Student: Which surface of the target does this nanobody cover?

Tutor: The target is a nuclear transport factor 2 family protein from Candidatus Bathyarchaeota. The nanobody covers a charged helix, a mostly polar loop and neighboring strands that offer hydrophobic side chains. All structures and binding outcomes here are computed predictions, not laboratory measurements.

Student: Here is the target sequence: MLSHMELQKIREAVDIYLLAIKTGDYKFFKRAFYPDAVVIYAGENDLKKKVTPIKVFADRIKERHESGTDSEEIPLEVTTSYVGGVANVRLDFKLKIGEKTLYGTDYLNLVKHDNQWKISQKIYDVTRTE

And this is the starting nanobody: EVQLQESGGGLVQAGGSLRLSCAASGRTFRLKDMGWFRQAPGKEREFVAEISSSGGYTYYADSVKGRFTISRDNAKNTVYLQMNSLKPEDTAVYYCAASDFLIPDEEYWGQGTQVTVSS

Backbone model:
């Protein structure tokens, strides 16, 4: 029962993250992420930053939506583990961006504070592009 | 797809200035991050500067900070590199590059323009 409640709270944080990607709206980024959170890209690309502060990441997602190009991250498999106030979510995803589709994996590290789970780190790679 | 063409390279004396331009084609230029890289003979290509699609974020290699300025004009589909206080070690082929913030396999490169700084 207690583990079901915690898993549900963690899933709600992930769902808010997915809304942030879908909408580009700052309010969802602020609900899903700590203000000092970072997004870390694991792939090799000379022009992509390895580490991006969440504010910059949110700005860039918002800019994409304002340009008329939608993005939506669709979970294919979700695996959650937690101990005390620390959680990890593996999210295998399909990401639709305009006419392109990306496949990859997010590792979302979450920390509980004041009875709320928020993401402190998103680490991801893209393994296939269509 | 995006095609990139650099211009503005040449021979300049140490302490001088050059302005490089990179003309881009493609409807999605405004969505692309733009950067400059350089490669000296016998060395690996190295990062010089980058500007985000909106122009709101710029990044520089430590070796060029304070001397080089990257800028973009999205109406003209052009990115610029203003290079001041040039040194002989700035001698290289300079490449313009474009990428997408989210789509990692969209990476485009120009053919390069030679910059030679003589003492």
């Amino acid at each position: 029962m207690l583990s079901h409640m915690e898993l549900q709270k963690i899933r709600e944080a992930v769902d808010i993250y997915l809304l942030a990607i879908k909408t580009g709206d700052y309010k969802f980024f602020k609900r899903a992420f700590y203000p000092d959170a970072v997004v870390i890209y694991a792939g090799e690309n000379d022009l992509k930053k390895k580490v991006t502060p969440i504010k910059v990441f949110a700005d860039r997602i918002k800019e994409r939506h304002e340009s008329g190009t939608d993005s939506e991250e669709i979970p294919l498999e979700v695996t959650t583990s937690y101990v005390g106030g620390v959680a990890n979510v593996r999210l295998d995803f399909k990401l639709k961006i305009g006419e392109k589709t990306l496949y990859g994996t997010d590792y979302l590290n979450l920390v509980k504070h004041d009875n709320q789970w928020k993401i402190s780190q998103k680490i991801y790679d893209v393994t296939r592009t269509e | 797809e995006v095609q990139l063409q650099e211009s503005g390279g040449g021979l300049v004396q140490a302490g001088g200035s050059l302005r490089l331009s990179c003309a881009a084609s493609g409807r999605t230029f405004r969505l692309k991050d733009m950067g400059w890289f350089r490669q000296a003979p016998g060395k690996e290509r190295e990062f010089v500067a980058e500007i985000s699609s909106s122009g709101g974020y710029t990044y520089y290699a430590d070796s060029v900070k304070g001397r080089f300025t990257i800028s973009r004009d999205n109406a003209k589909n052009t990115v610029y590199l203003q290079m001041n206080s040039l040194k002989p070690e700035d001698t290289a082929v300079y490449y313009c590059a474009a990428s997408d913030f989210l789509i990692p396999d969209e990476e485009y490169w120009g053919q390069g323009t030679q910059v030679t700084v003589s003492s």

Tutor: We number each chain sequentially, without an antibody scheme. Each round makes substitutions in the template, meaning the best nanobody so far.

Student: What does D105→S do in CDR3?

Tutor: Predicted affinity increases, and this becomes the template. The aspartate rests against target T129, whereas serine hydrogen-bonds to it and also touches target V126. A small, neutral hydroxyl probably suits this uncharged patch better than a carboxylate. Elsewhere, binder L31 gains contact with target R64, and binder R45 forms a salt bridge with target D46.

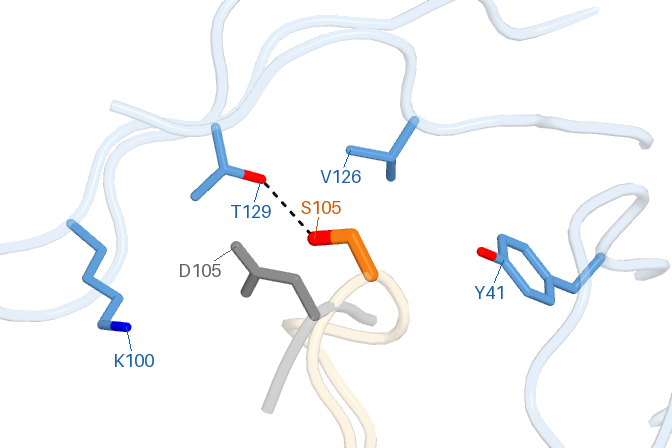
D105→S beside target Y41, K100, V126 and T129, with the old side chain gray, the new one orange and target residues blue. Throughout, dashed lines are the polar contacts of just the one model drawn; some don't hold up in repeat predictions, and the text doesn't count them.

Student: And I103→L, in the same loop?

Tutor: It is strongly disfavored by the calculation. Both isomers lie against target I97, K100 and L102, so those contacts don't explain the drop. However, binder S105 loses its hydrogen bond and binder L31 leaves target R64. Moving the side chain's branch point may disturb how the loop sits.

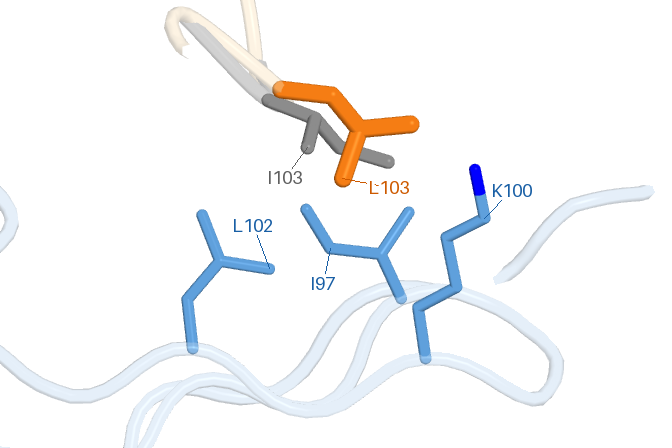
I103→L among target I97, K100 and L102.

Student: How does S54→K fare in CDR2?

Tutor: It comes out behind in the prediction. Serine hydrogen-bonds to E63 on the target helix, while lysine leans on E63 and reaches target E66 for a salt bridge. An exposed ion pair on a flexible side chain may not repay the loss of a short hydrogen bond.

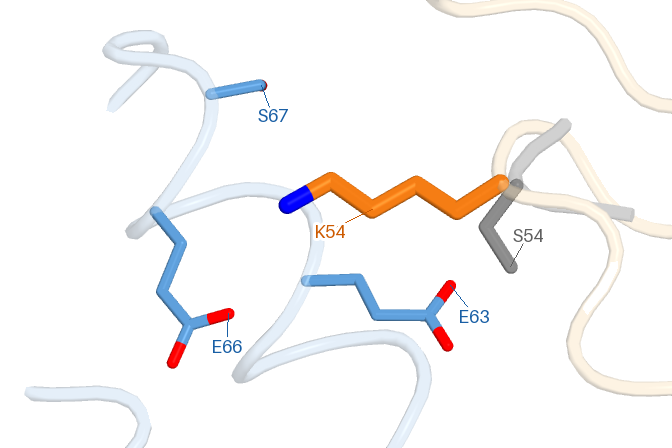
S54→K near target E63, E66 and S67.

Student: What about S105→A?

Tutor: Predicted affinity decreases sharply, so serine stays. Alanine only grazes target Y41, giving up both the hydrogen bond to target T129 and the contact with V126. Since alanine is also small and neutral, the hydroxyl itself appears to matter.

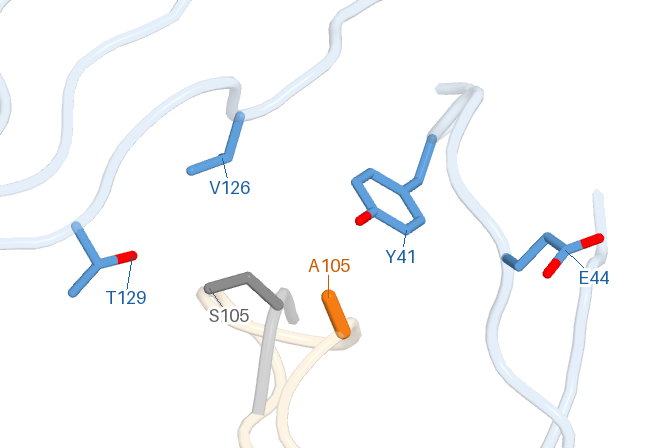
S105→A with target Y41, E44, V126 and T129.

Student: What happens with M34→V + I103→V + E107→K?

Tutor: That combination is far inferior by the score. In CDR3, E107 touches target N45 and hydrogen-bonds to the backbone of target D46, but lysine finds no lasting partner. V103 keeps target L102 and trades I97 and K100 for V126. Position 34, in CDR1, makes no consistent contact either way. The nanobody shifts, and its framework F37 loses target D46 and L47. This round cannot apportion the blame.

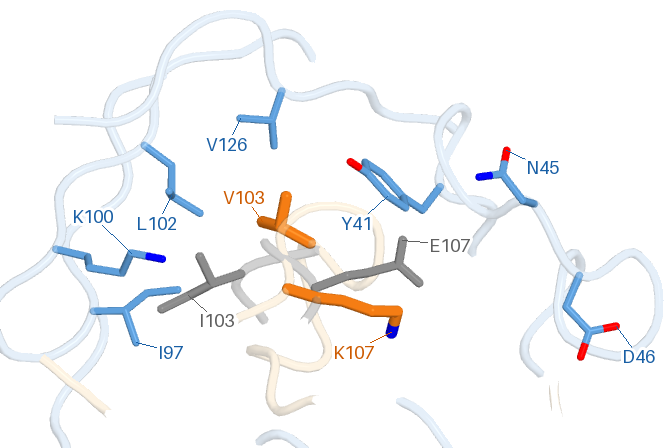
I103→V + E107→K with target residues including N45, D46, I97, K100, L102 and V126.

Student: And G56→K in CDR2?

Tutor: It is favored by the calculation and joins S105 in the template. Glycine has no regular partner, while lysine forms a salt bridge with D59 on the target helix. Unlike lysine at binder position 54, it adds an interaction without sacrificing one, which may explain the difference.

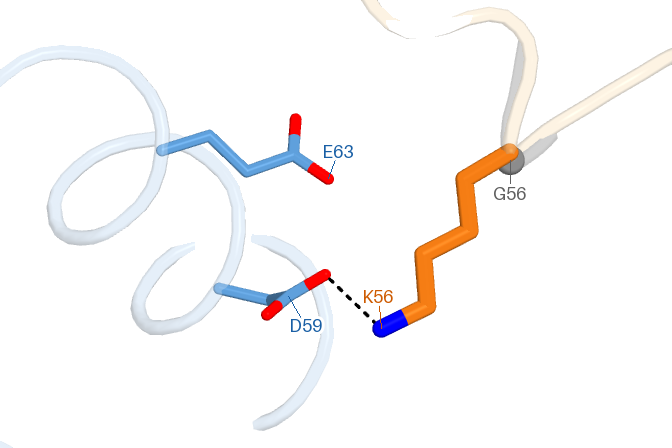
G56→K beside target D59 and E63.

Student: What comes of R30→N + L31→W + Y57→L?

Tutor: The variant is predicted to bind much worse. In CDR1, asparagine loses arginine's hydrogen bond to the backbone of target S67, and tryptophan sits on target T69 instead of R64. In CDR2, leucine keeps target V56 but loses tyrosine's contact with R60 and hydrogen bond to D59. The binder's K56 salt bridge also disappears. The hold on the helix seems to loosen in several places, though no single cause is isolated.

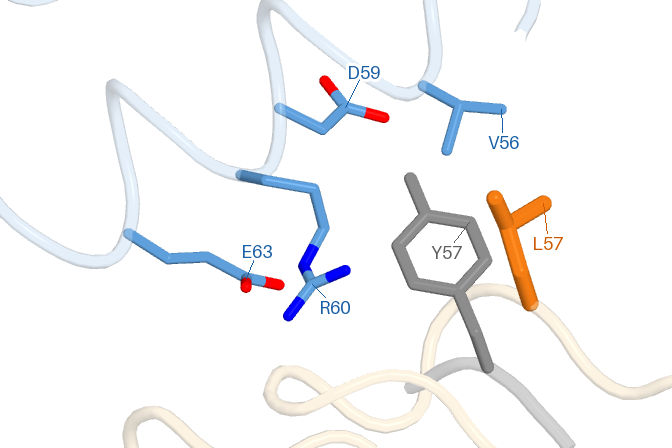
Y57→L against target V56, D59, R60 and E63.

Student: How about L102→R + E106→D + E107→S, all in CDR3?

Tutor: They come out far behind in the prediction. Binder L102 nestles among target I61, R64 and I97. Arginine keeps both isoleucines but brings a positive charge near target K122, plausibly a poor fit for a greasy site. D106 preserves the salt bridge to target K100, while S107 lets go of target N45 and D46. Any of the three could contribute.

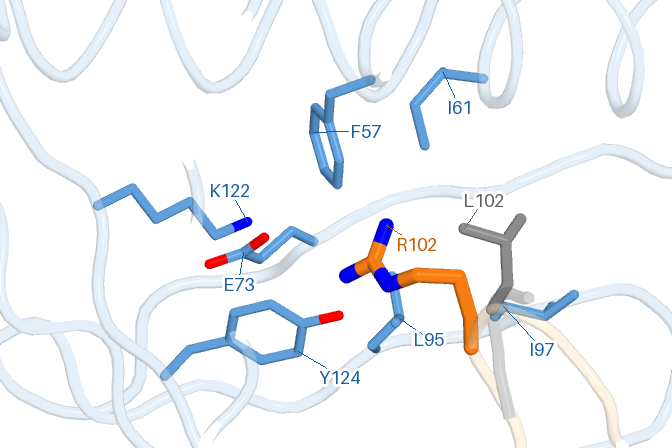
L102→R amid target residues including F57, I61, I97 and K122.

Student: What does E107→K do alone?

Tutor: Predicted affinity decreases. Glutamate lies near the negative target D46, so reversing its charge might look attractive. Yet lysine forfeits the hydrogen bond to that residue's backbone and the contact with target N45, and it approaches the positive target K49. The nanobody again shifts, pulling its F37 off the target loop. The backbone interaction apparently outweighs the nearby repulsion.

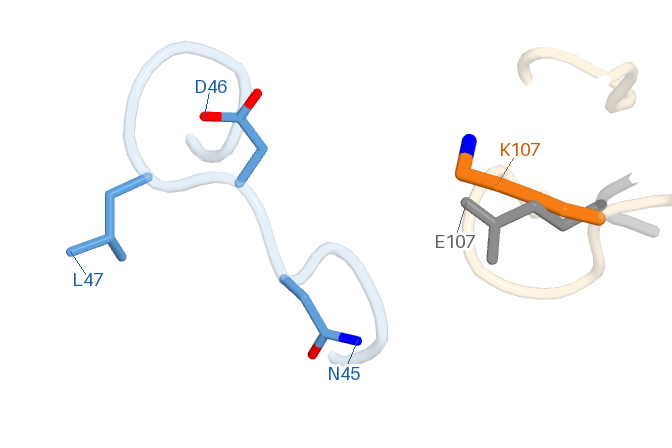
E107→K beside target N45, D46 and L47.

Student: And the charge reversal E50→K, in CDR2?

Tutor: The prediction is essentially unchanged, and the template keeps glutamate. E50 touches target L47 and forms a salt bridge with target K49. Lysine lies along both and hydrogen-bonds to the backbone of L47, so the new interactions may roughly replace the lost one.

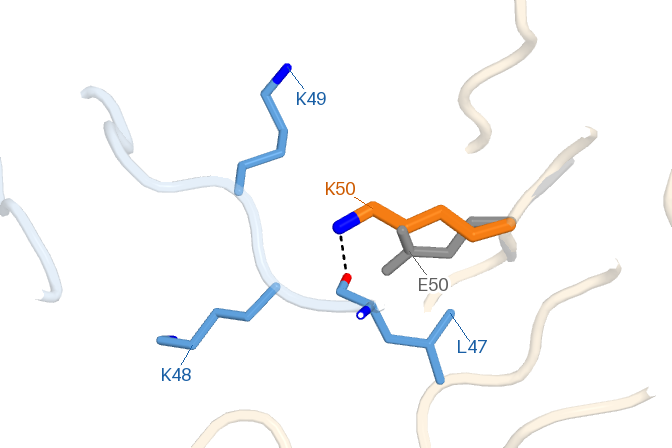
E50→K with target L47, K48 and K49.

Student: What about Y57→V + S99→N + F101→A?

Tutor: The calculation strongly disfavors it and gives no reliable placement for the nanobody, so we know only what is put at risk. Y57 grips the target helix. In CDR3, S99 hydrogen-bonds to target N45 and touches L47, while F101 lies against target F57 and R60 and makes a backbone hydrogen bond with K48. Removing two aromatic rings probably costs much buried surface, but their effects cannot be separated from that of S99→N.

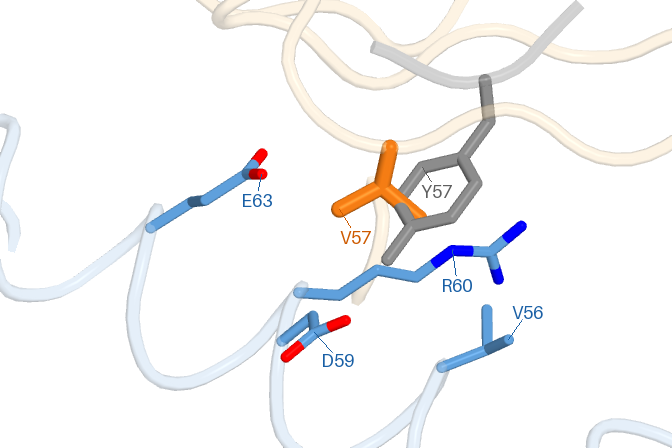
Y57→V with target V56, D59, R60 and E63.

Student: How does R30→S + K56→S + E107→K turn out?

Tutor: It is predicted to bind far worse. Binder position 30 loses its bond to the backbone of target S67, position 56 exchanges its salt bridge with target D59 for a glancing touch on E63, and position 107 releases the target loop. E107→K is already unfavorable alone, and the other losses may add to that.

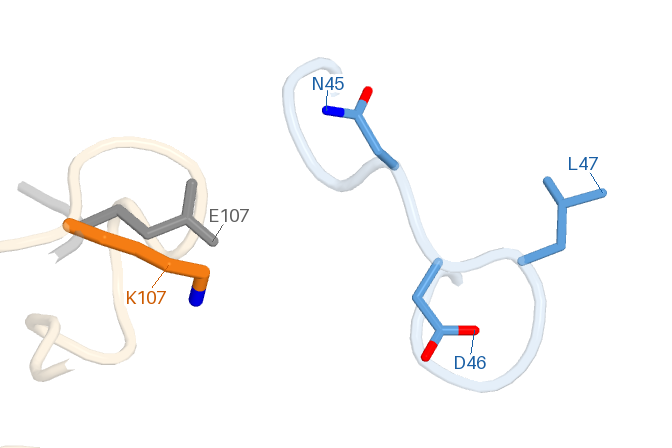
E107→K near target N45, D46 and L47.

Student: And S52→D + Y59→R + E106→V?

Tutor: This is much inferior by the score, with a complex too uncertain to read new contacts from. In the template's CDR2, S52 brushes target R60 and Y59 rests on target K49, while E106 in CDR3 pairs with target K100. Arginine might be repelled by K49, and valine cannot form a salt bridge, but both explanations are conjecture.

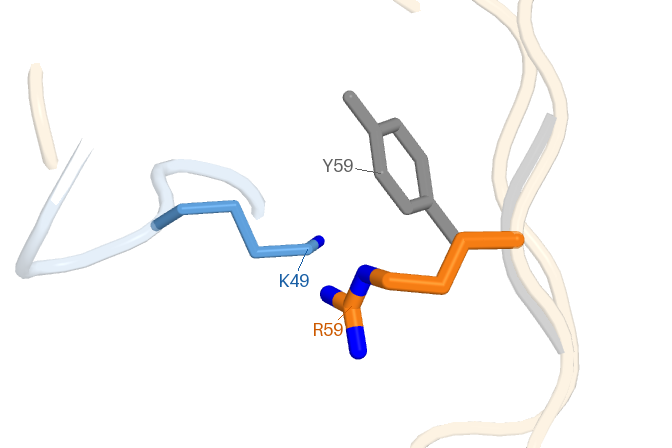
Y59→R beside target K49, with the variant laid onto the template's pose.

Student: What happens with T28→S + T58→I + I103→V?

Tutor: It comes out ahead in the prediction, and all three enter the template. Positions 28 in CDR1 and 58 in CDR2 have no persistent target contact before or after. V103 keeps target K100 and L102 but gives up I97. Meanwhile, binder E1 gains a salt bridge with target K100, and binder E107 settles against target D46. Valine shares isoleucine's branching next to the backbone, which leucine lacks, so it may preserve the loop's shape. Its earlier, disfavored combination includes E107→K, which could account for that result. Still, no one substitution can take the credit here.

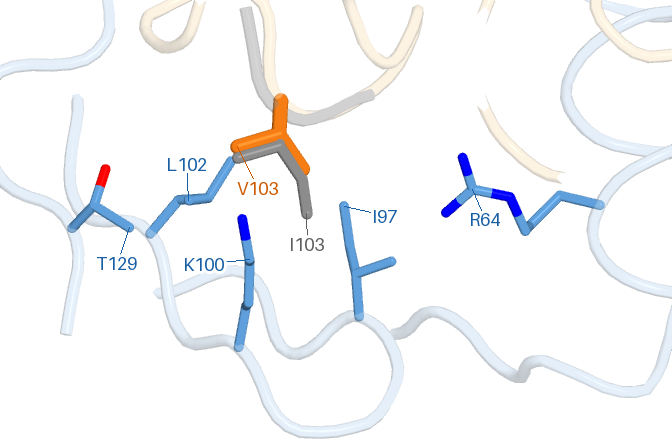
I103→V with target R64, I97, K100, L102 and T129.

Student: What does E106→S do?

Tutor: Predicted affinity decreases steeply. Serine loses the salt bridge to target K100 and finds nothing in exchange, and binder K32 now lies near that same positive residue. Binder E50, Y59 and S99 also lose contacts with the target loop. The acid probably both balances charge and helps position CDR3.

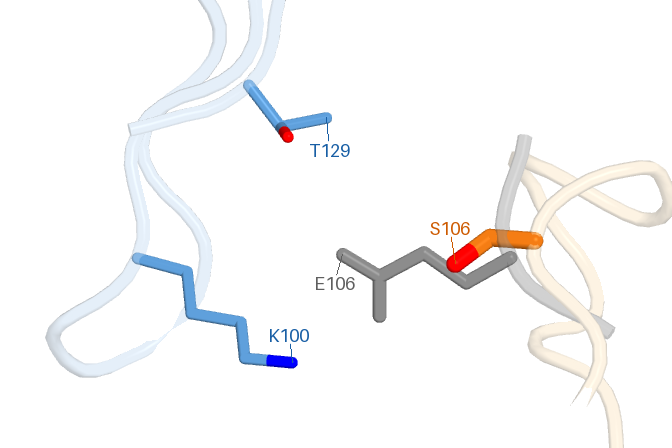
E106→S near target K100 and T129.

Student: How about L31→F + D33→I + S54→T?

Tutor: The set is heavily disfavored by the calculation. In CDR1, phenylalanine meets target S67 instead of R64, and isoleucine touches target R60 without aspartate's salt bridge. T54 keeps and extends the hydrogen bonding to target E63. Binder E50 takes up pairing with R60, but binder K56 loses target D59 and binder Y57 loses target V56. Replacing an acid beside arginine with a hydrocarbon is a plausible cost, though it is not tested alone.

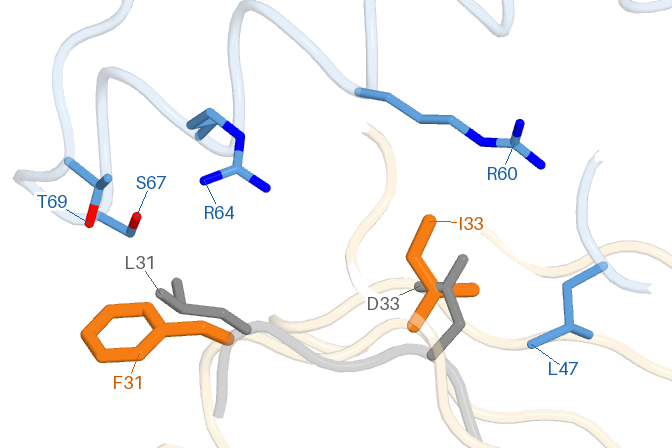
L31→F + D33→I with target L47, R60, R64, S67 and T69.

Student: And Y59→F in CDR2?

Tutor: It comes out about level in the prediction, so tyrosine stays. Either ring lies against target K49, suggesting that the hydroxyl contributes little.

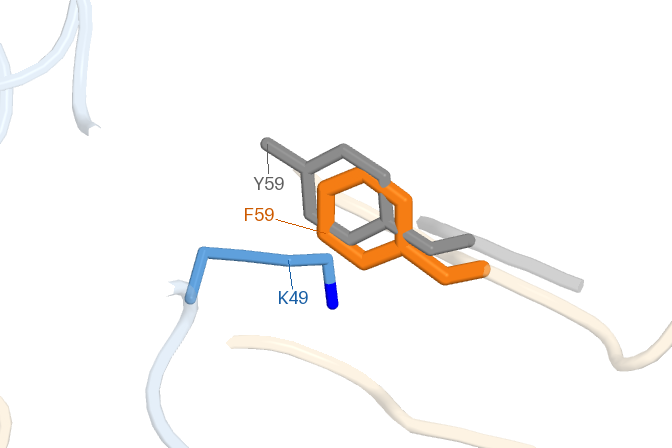
Y59→F against target K49.

Student: Which design is best overall?

Tutor: It carries T28→S + G56→K + T58→I + I103→V + D105→S. It is predicted to bind far better than the starting nanobody, with a confidently modelled interface. Its sequence is: EVQLQESGGGLVQAGGSLRLSCAASGRSFRLKDMGWFRQAPGKEREFVAEISSSGKYIYYADSVKGRFTISRDNAKNTVYLQMNSLKPEDTAVYYCAASDFLVPSEEYWGQGTQVTVSS

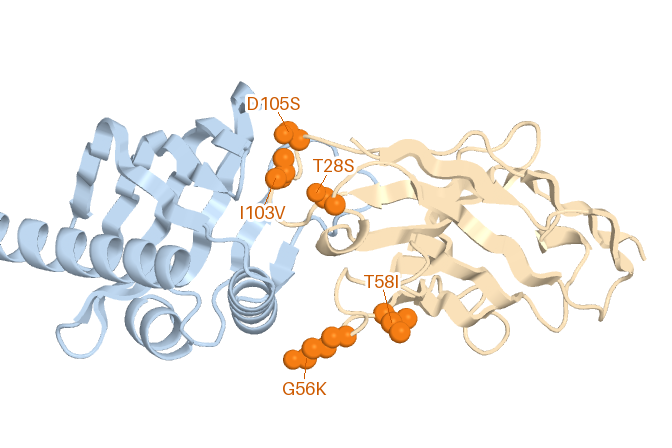
The final complex, with the target pale blue, the binder pale orange and side chains that differ from the start as orange spheres.

Student: So what does this target want from a binder?

Tutor: The predictions favor a hydrophobic CDR3 center surrounded by well-placed polar groups. Binder F101 and L102 cover target F57, I61 and I97, binder P104 meets target Y41 and Y124, and position 103 suits valine or isoleucine. Beside them, the favored binder residues are serine at 105 for target T129, an acid at 106 for target K100, and glutamate at 107 for the backbone around target D46.

Along the helix, the favored design matches target R60 and R64 with binder D33 and D100, target D59 with binder K56 and Y57, and target E63 with a small hydroxyl at binder position 54. The nanobody's framework also takes part, with F37, R45 and W109 gathered around target D46.

In the binder, the calculation tolerates lysine at 50 and phenylalanine at 59. It argues against leucine at 103, lysine at 54 or 107, and removing the hydroxyl at 105 or the charge at 106. Less certainly, because the evidence comes from combinations, it disfavors a charge at 102, a hydrophobic residue at 33 and loss of the rings at 57 and 101.